# A nanobody against a Novosphingobium monooxygenase, substitution by substitution

We started with a nanobody whose CDR2 and CDR3 loops lay across the helices and strands of its target, an antibiotic biosynthesis monooxygenase from Novosphingobium. Every structure and binding effect here came from computation, not measurement.

The target sequence: MLLVIGHLRFPAGARAGVLAALAEITRETRAEPGCLFYDFAEDVLEPDCFRVSEGWRDAEALRGHWASAHMDRFRAAREALGMSERVVTLYETAGPTEI

The starting nanobody, numbered sequentially along its chain: QVQLVESGGGLVQAGGSLRLSCAASGRTSSIKAMGWFRQAQGKEREFVATILFKLGLPYYTNSVKGRFTISRDDATNTVYLQMNSLKPEDTAIYYCAADSNSLGITLDNEEGYDYWGQGTQVTVSS

Predicted complex (target, then binder):
């Protein structure tokens, strides 16, 4: 199981367009084989910061996601929206443990 | 410590190809990923590609996908960047970088890479 955790930043004036683009990529990505979860959330203290959390079954699933047409469109959309920062980190995990 | 040495840069005409090499030496067992960044004159350094060692998984910036291929020789801790269909926009100093941090792999953020080579110039003429 692979986790991808991070955030994206955008200009304040782009918020409506950002939310639309994030909703679209979320809908399409959640339909991918091997996507375990794919979530965006606004940071409660930084309205221009959007947190991302992704779960992938294996490396093949993540590679398929990175090569997807909807990811190509999302990359173009976030550039057009003026994304100023993207920081993501990949973790290998044995999977979830209930707490 | 880890030391990184780039080679293979040079002058090439648009549409041509180059192959960059990065040899890692020293305490290389901690390396989780190695990749390439580039800096064009007057611009900030930008991510190009990285390969995750354990997973064998390459990751590319969008402008090089389909043209550049990153690969690793598992036996020698050498990473290669095959650059095909080169464009004048690819002209830059190319830096090899290694991620040896104890937590996850920061794919395209240069701040996650803790070792850097000296750079090799790639010039693509029109």
């Amino acid at each position: 199981m692979l986790l991808v955790i991070g955030h994206l930043r955008f200009p304040a004036g782009a918020r409506a367009g950002v939310l639309a683009a994030l909703a679209e990529i979320t809908r399409e990505t959640r339909a991918e084989p091997g996507c375990l979860f794919y979530d965006f959330a606004e940071d409660v203290l930084e309205p221009d910061c959007f947190r991302v959390s992704e779960g992938w079954r294996d490396a093949e699933a993540l590679r398929g996601h990175w090569a997807s047409a909807h990811m190509d469109r999302f990359r173009a959309a976030r550039e057009a929206l003026g994304m100023s920062e993207r920081v993501v980190t990949l973790y290998e995990t044995a999977g979830p443990t209930e707490i | 410590q880890v030391q990184l040495v780039e080679s293979g840069g040079g002058l090439v005409q648009a549409g041509g190809s180059l192959r960059l090499s990065c040899a890692a030496s020293g305490r290389t067992s901690s390396i989780k990923a190695m990749g390439w960044f580039r800096q064009a004159q007057g611009k900030e350094r930008e991510f190009v590609a990285t390969i995750l060692f354990k997973l064998g998984l390459p990751y590319y910036t969008n402008s090089v996908k389909g043209r550049f291929t990153i690969s690793r020789d598992d036996a020698t801790n050498t990473v290669y960047l095959q650059m095909n269909s080169l464009k004048p926009e690819d002209t830059a100093i190319y830096y090899c970088a290694a991620d040896s941090n104890s937590l996850g792999i920061t794919l395209d953020n240069e701040e996650g890479y803790d070792y850097w080579g000296q750079g090799t110039q790639v010039t693509v003429s029109s």

CDR2 reached from the target's strand residues L2, L90 and E92 to its helical R63 and W66. CDR3 paired backbones with L90 and formed a salt bridge with R86, while the framework met D72 and R75. In what follows, the substituted residues are the nanobody's, and the partners they touch are the target's.

## L55→F + P58→Y

In CDR2, L55 rested against L2 and E92, and P58 grazed W66. As far as binding goes, the pair was predicted to be neutral. F55 added contacts with A59 and L90, but framework K65 lost its hydrogen bond to the W66 backbone, perhaps offsetting them. We kept the starting design.

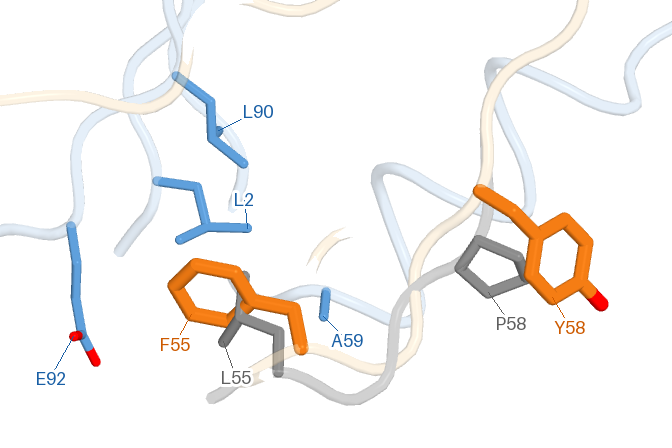
L55→F + P58→Y near target L2, A59, L90 and E92, with old side chains gray, new ones orange and target residues blue. The close-ups each come from a single predicted structure, whose polar contacts are dashed; the text goes by what most predictions agree on, which may be fewer bonds.

## K54→R + T106→M

K54 in CDR2 formed a salt bridge with E92, and T106 in CDR3 brushed V88 and T89. When we introduced both substitutions, we saw tighter predicted binding, and this became the working design. Arginine kept the bridge, and the longer methionine settled against T89. That packing may have helped, though the substitutions were not separated.

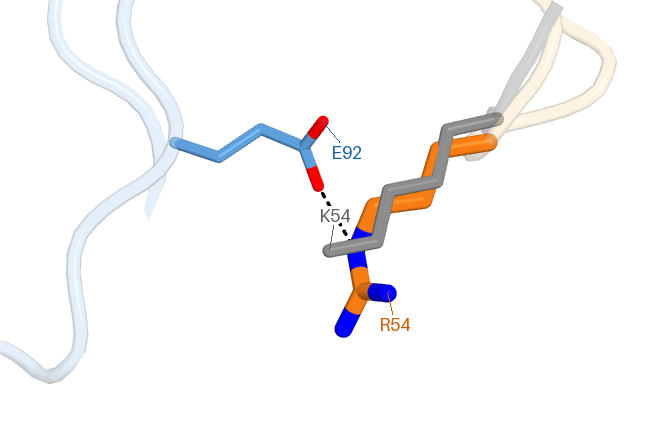
K54→R beside target E92.

## L55→Y + P58→R

L55 touched L2, A59 and E92, while P58 skimmed R63 and W66. The predicted outcome was a large loss of affinity. The mutant could not be placed reliably on the target, so we had no contacts to interpret. A hydroxyl in a greasy spot or a positive charge near R63 might have been responsible.

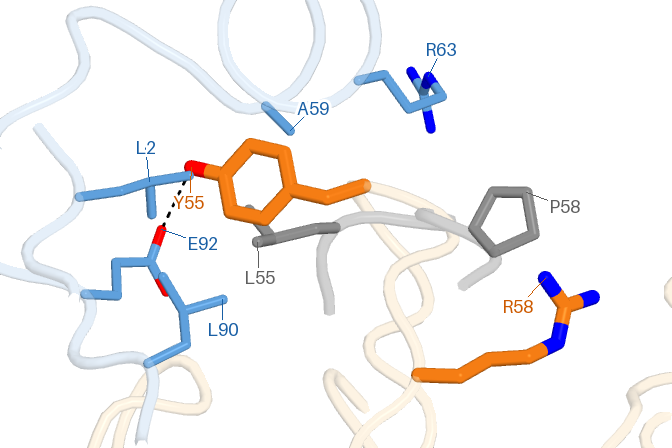
L55→Y + P58→R with target L2, A59, R63, L90 and E92.

## L52→I + L103→Q

L52 in CDR2 leaned on L90, and L103 in CDR3 only grazed Y91. For binding, these substitutions were predicted to be beneficial, and both joined the working design. I52 kept L90, Q103 lightly touched T89 and Y91, and P58 moved against R63. Glutamine may suit a peripheral site, but these small shifts did not clearly explain the gain.

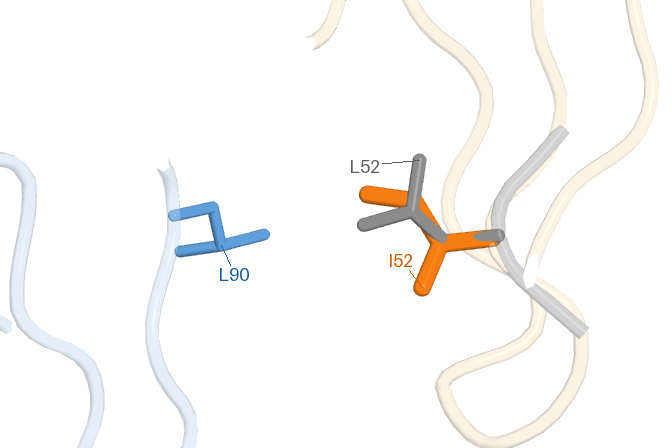
L52→I beside target L90.

## R54→L + L57→A

R54 bridged to E92, and L57 in CDR2 lay across A59, R63 and W66. With this pair, we saw far looser binding in the model. The salt bridge vanished, A57 reached only R63, and L55 shifted from L2 and E92 toward W66. Losing both charge pairing and hydrophobic bulk probably unseated the loop.

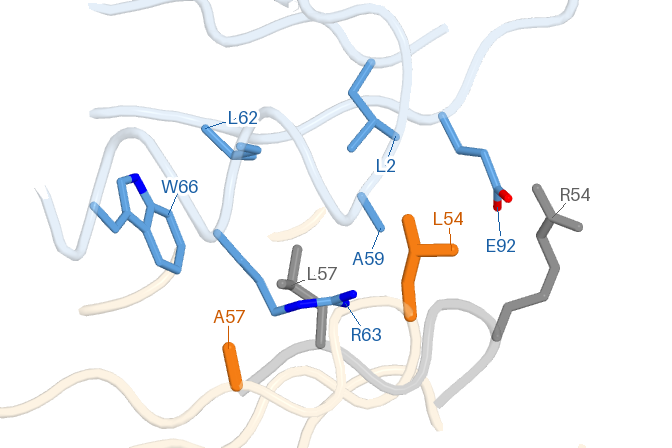
R54→L + L57→A with target L2, A59, L62, R63, W66 and E92.

## P58→T + M106→T

P58 now rested on R63, and M106 on T89. The prediction was a loss of affinity. Both threonines made only glancing contact, T58 with W66 and T106 with V88 and T89. That fitted the idea that methionine's reach was useful, although position 58 could have shared the blame.

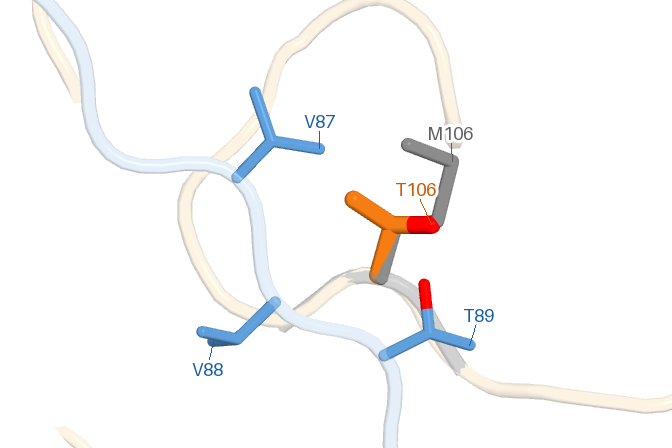
M106→T near target V87, V88 and T89.

## R54→E + P58→E

R54 paired with acidic E92, and P58 sat against basic R63. In binding terms, the two glutamates were predicted to be detrimental. E58 gained a salt bridge with R63, but E54 brought negative charge up to E92. That repulsion plausibly outweighed the new bridge.

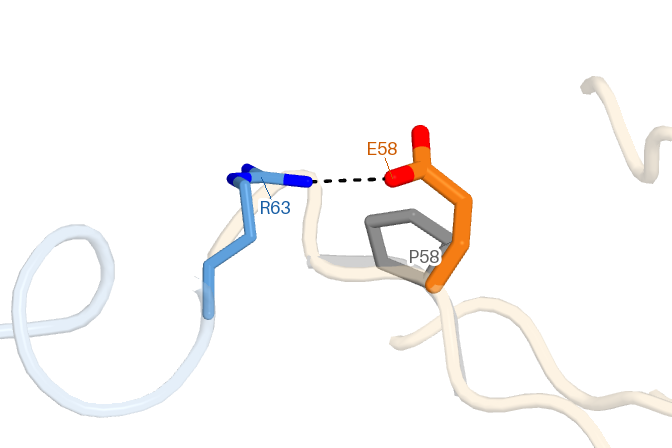
P58→E beside target R63.

## D108→E

D108 in CDR3 formed the salt bridge with R86. On lengthening it to glutamate, we saw tighter computed binding, and the working design took up E108. The bridge persisted, and neighboring L107 gained a backbone hydrogen bond with V88. The extra methylene probably let the loop settle along the strand while still reaching R86.

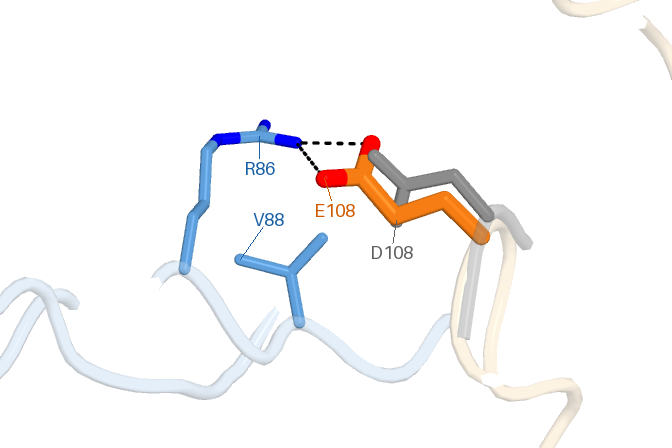
D108→E with target R86 and V88.

## L57→M

L57 lay against R63 and W66. The predicted result of methionine here was lower affinity. M57 kept both partners and added A59, but G56 lost its backbone hydrogen bond to R63. The longer, more flexible chain may have nudged the loop out of place.

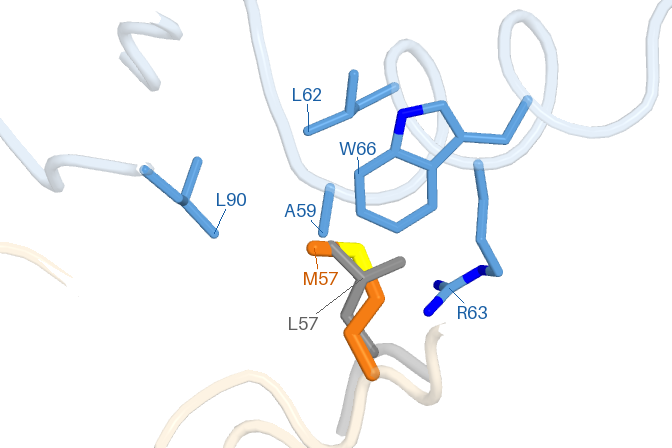
L57→M among target A59, L62, R63, W66 and L90.

## L57→V

The next mutant put valine in place of that same leucine over R63 and W66. For binding, this was computed to be detrimental. V57 touched A59, R63 and W66, yet K65 lost its bond to W66, and L107 lost V88 and L90. The shorter, branched side chain seemed to disturb the fit well beyond CDR2.

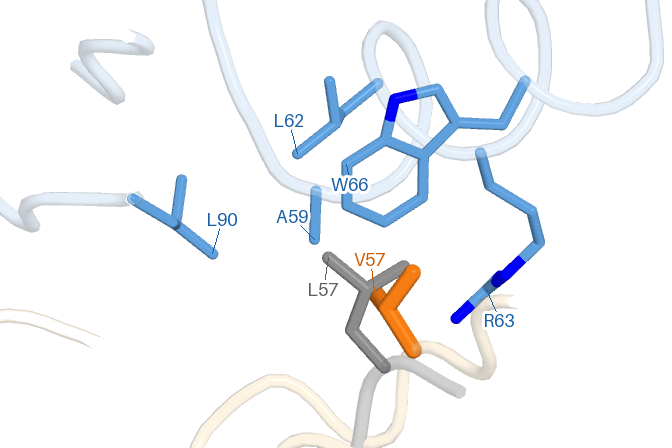
L57→V among target A59, L62, R63, W66 and L90.

## I52→P + L107→V

I52 and L107 both pressed on L90, and L107 also touched W66 and bonded to the V88 backbone. Introducing the pair gave much looser predicted binding. P52 hardly reached L90, and V107 stayed with V88 but gave up W66 and L90. The smaller side chains likely left this hydrophobic patch poorly filled.

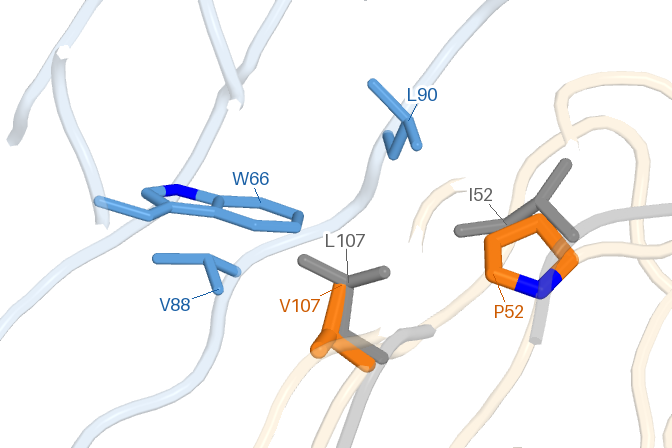
I52→P + L107→V with target W66, V88 and L90.

## E108→D + N109→P

E108 bridged to R86, and N109 in CDR3 brushed V87. The predicted outcome was a steep drop in affinity. D108 kept the bridge, but P109 made no lasting contact, I52 and L107 left L90, and the V88 backbone bond disappeared. Proline's rigid backbone may have compounded the return to the shorter acid.

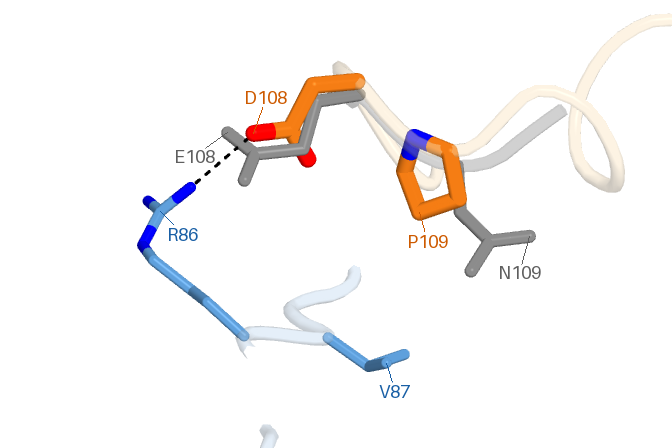
E108→D + N109→P near target R86 and V87.

## R54→N + P58→G

R54 held its bridge to E92, and P58 lay lightly against R63 and W66. As for binding, the pair was predicted to be neutral, so the working design stayed as it was. N54 hydrogen-bonded to E92, G58 grazed W66, and G56 lost its bond to R63. Apparently an uncharged hydrogen-bond donor could stand in for arginine, at least alongside G58.

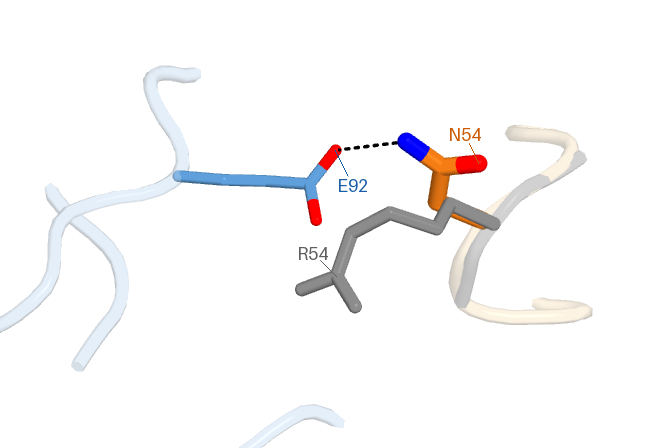
R54→N beside target E92.

## L107→I

L107 spanned W66 and L90 while its backbone paired with V88. With its isomer in place, we saw looser modelled binding. I107 retained all those contacts, so they did not explain the loss. Branching nearer the backbone may simply have fitted less well.

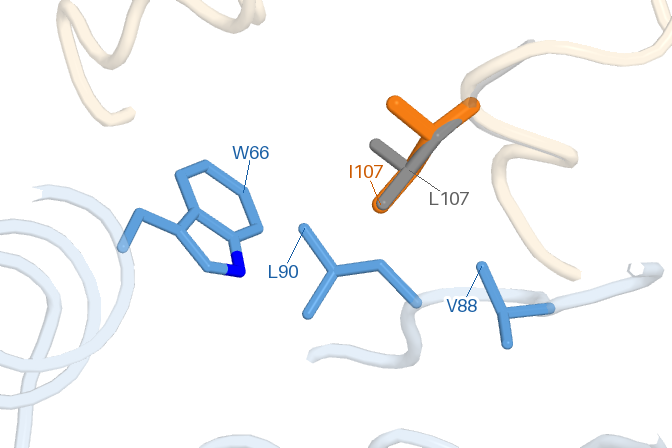
L107→I with target W66, V88 and L90.

## G56→K

G56 in CDR2 hydrogen-bonded to R63 through its backbone. The prediction was essentially no change in affinity, and we kept glycine. K56 preserved the bond and added no contact, presumably because its side chain pointed away from the target.

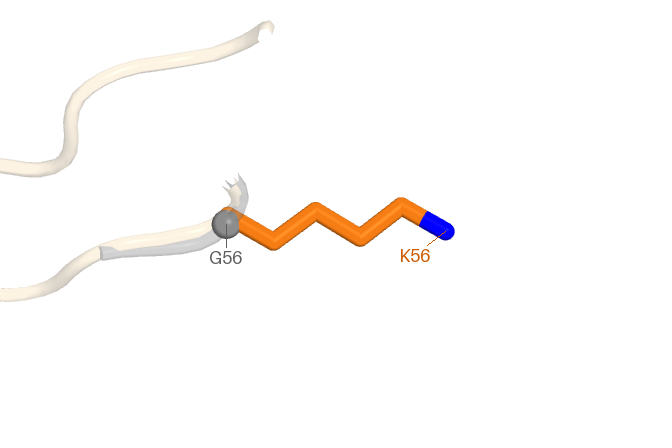
G56→K, with no target residue close enough to be drawn.

## N109→R

N109 made only passing contact with V87. For binding, arginine was predicted to be neutral, and it was not carried forward. R109 lay against V87, but L107 lost L90 and its backbone bond with V88. The gain and the losses may have cancelled.

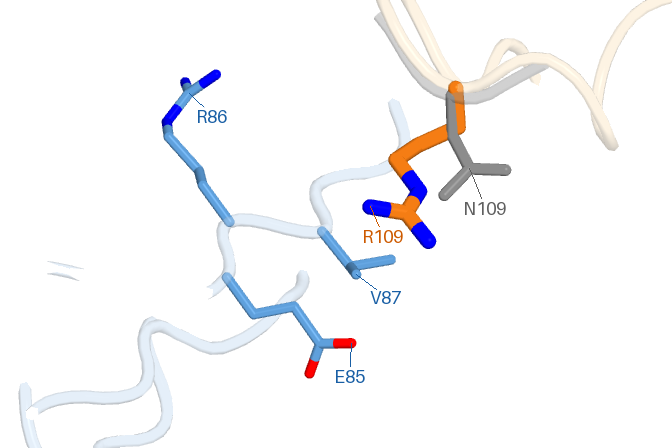
N109→R near target E85, R86 and V87.

## I105→V + L107→G

I105 in CDR3 paired backbones with L90, and L107 touched W66, V88 and L90. Making both substitutions, we saw far weaker predicted binding. V105 kept its backbone bond, whereas G107 had no stable contact and I52 slipped off L90. Removing leucine's side chain was the likelier cause, given the other results at 107.

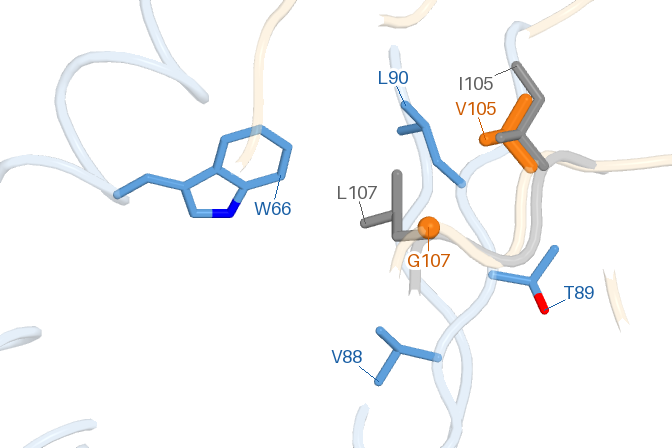
I105→V + L107→G with target W66, V88, T89 and L90.

## Y59→L + I105→F

Y59 in CDR2 leaned on W66 and hydrogen-bonded to R86, while I105 held the L90 backbone. The computed outcome was a large loss of affinity. L59 kept W66 but could not bond to R86. F105 kept its backbone bond and pressed against L90, while I52 lost L90 and L107 lost its V88 bond. Either the missing hydroxyl or crowding by phenylalanine could have contributed.

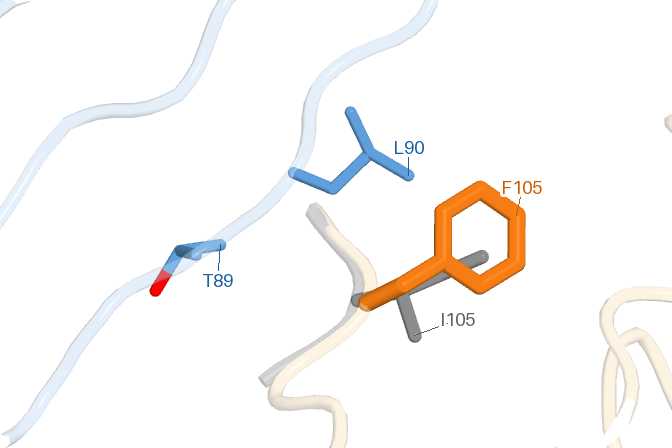
I105→F beside target T89 and L90.

## What this target wants from a binder

The best design carried L52→I + K54→R + L103→Q + T106→M + D108→E. It was predicted to bind far better than the starting nanobody, with a confidently modelled interface.

Its sequence: QVQLVESGGGLVQAGGSLRLSCAASGRTSSIKAMGWFRQAQGKEREFVATIIFRLGLPYYTNSVKGRFTISRDDATNTVYLQMNSLKPEDTAIYYCAADSNSQGIMLENEEGYDYWGQGTQVTVSS

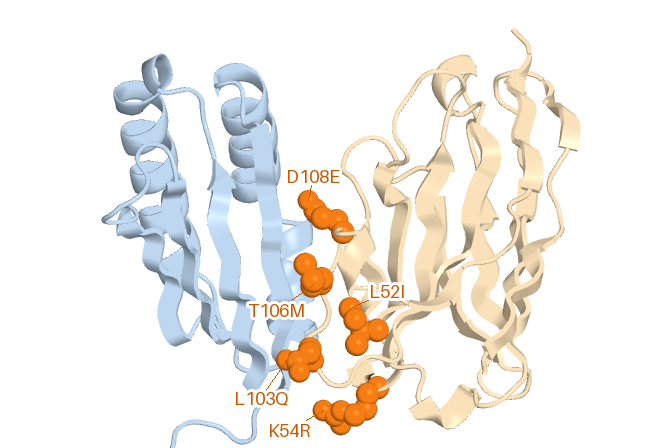
The final complex, with the target pale blue, the nanobody pale orange and side chains that differ from the start as orange spheres.

The predictions favored well-fitted hydrophobic side chains over the target's W66 and L90. Leucine was preferred at binder positions 57 and 107, where even close relatives fell short. The best design supported them with I52 against L90, L55 against L2 and A59, M106 against T89, and Y59 linking W66 to R86.

Around that patch, the predictions favored complementary polar groups: glutamate at 108 for the target's R86, and arginine, or possibly asparagine, at 54 for E92. The binder's backbone at 105 and 107 paired with the target's strand, and framework K65 bridged to D72. Positions 56 and 109 each tolerated a long basic side chain.

The models argued against shrinking or reshaping the leucines at 57 and 107. On the less certain evidence of paired substitutions, they also disfavored an acid facing E92, proline at 52 or 109, and the combinations L55→Y + P58→R and Y59→L + I105→F.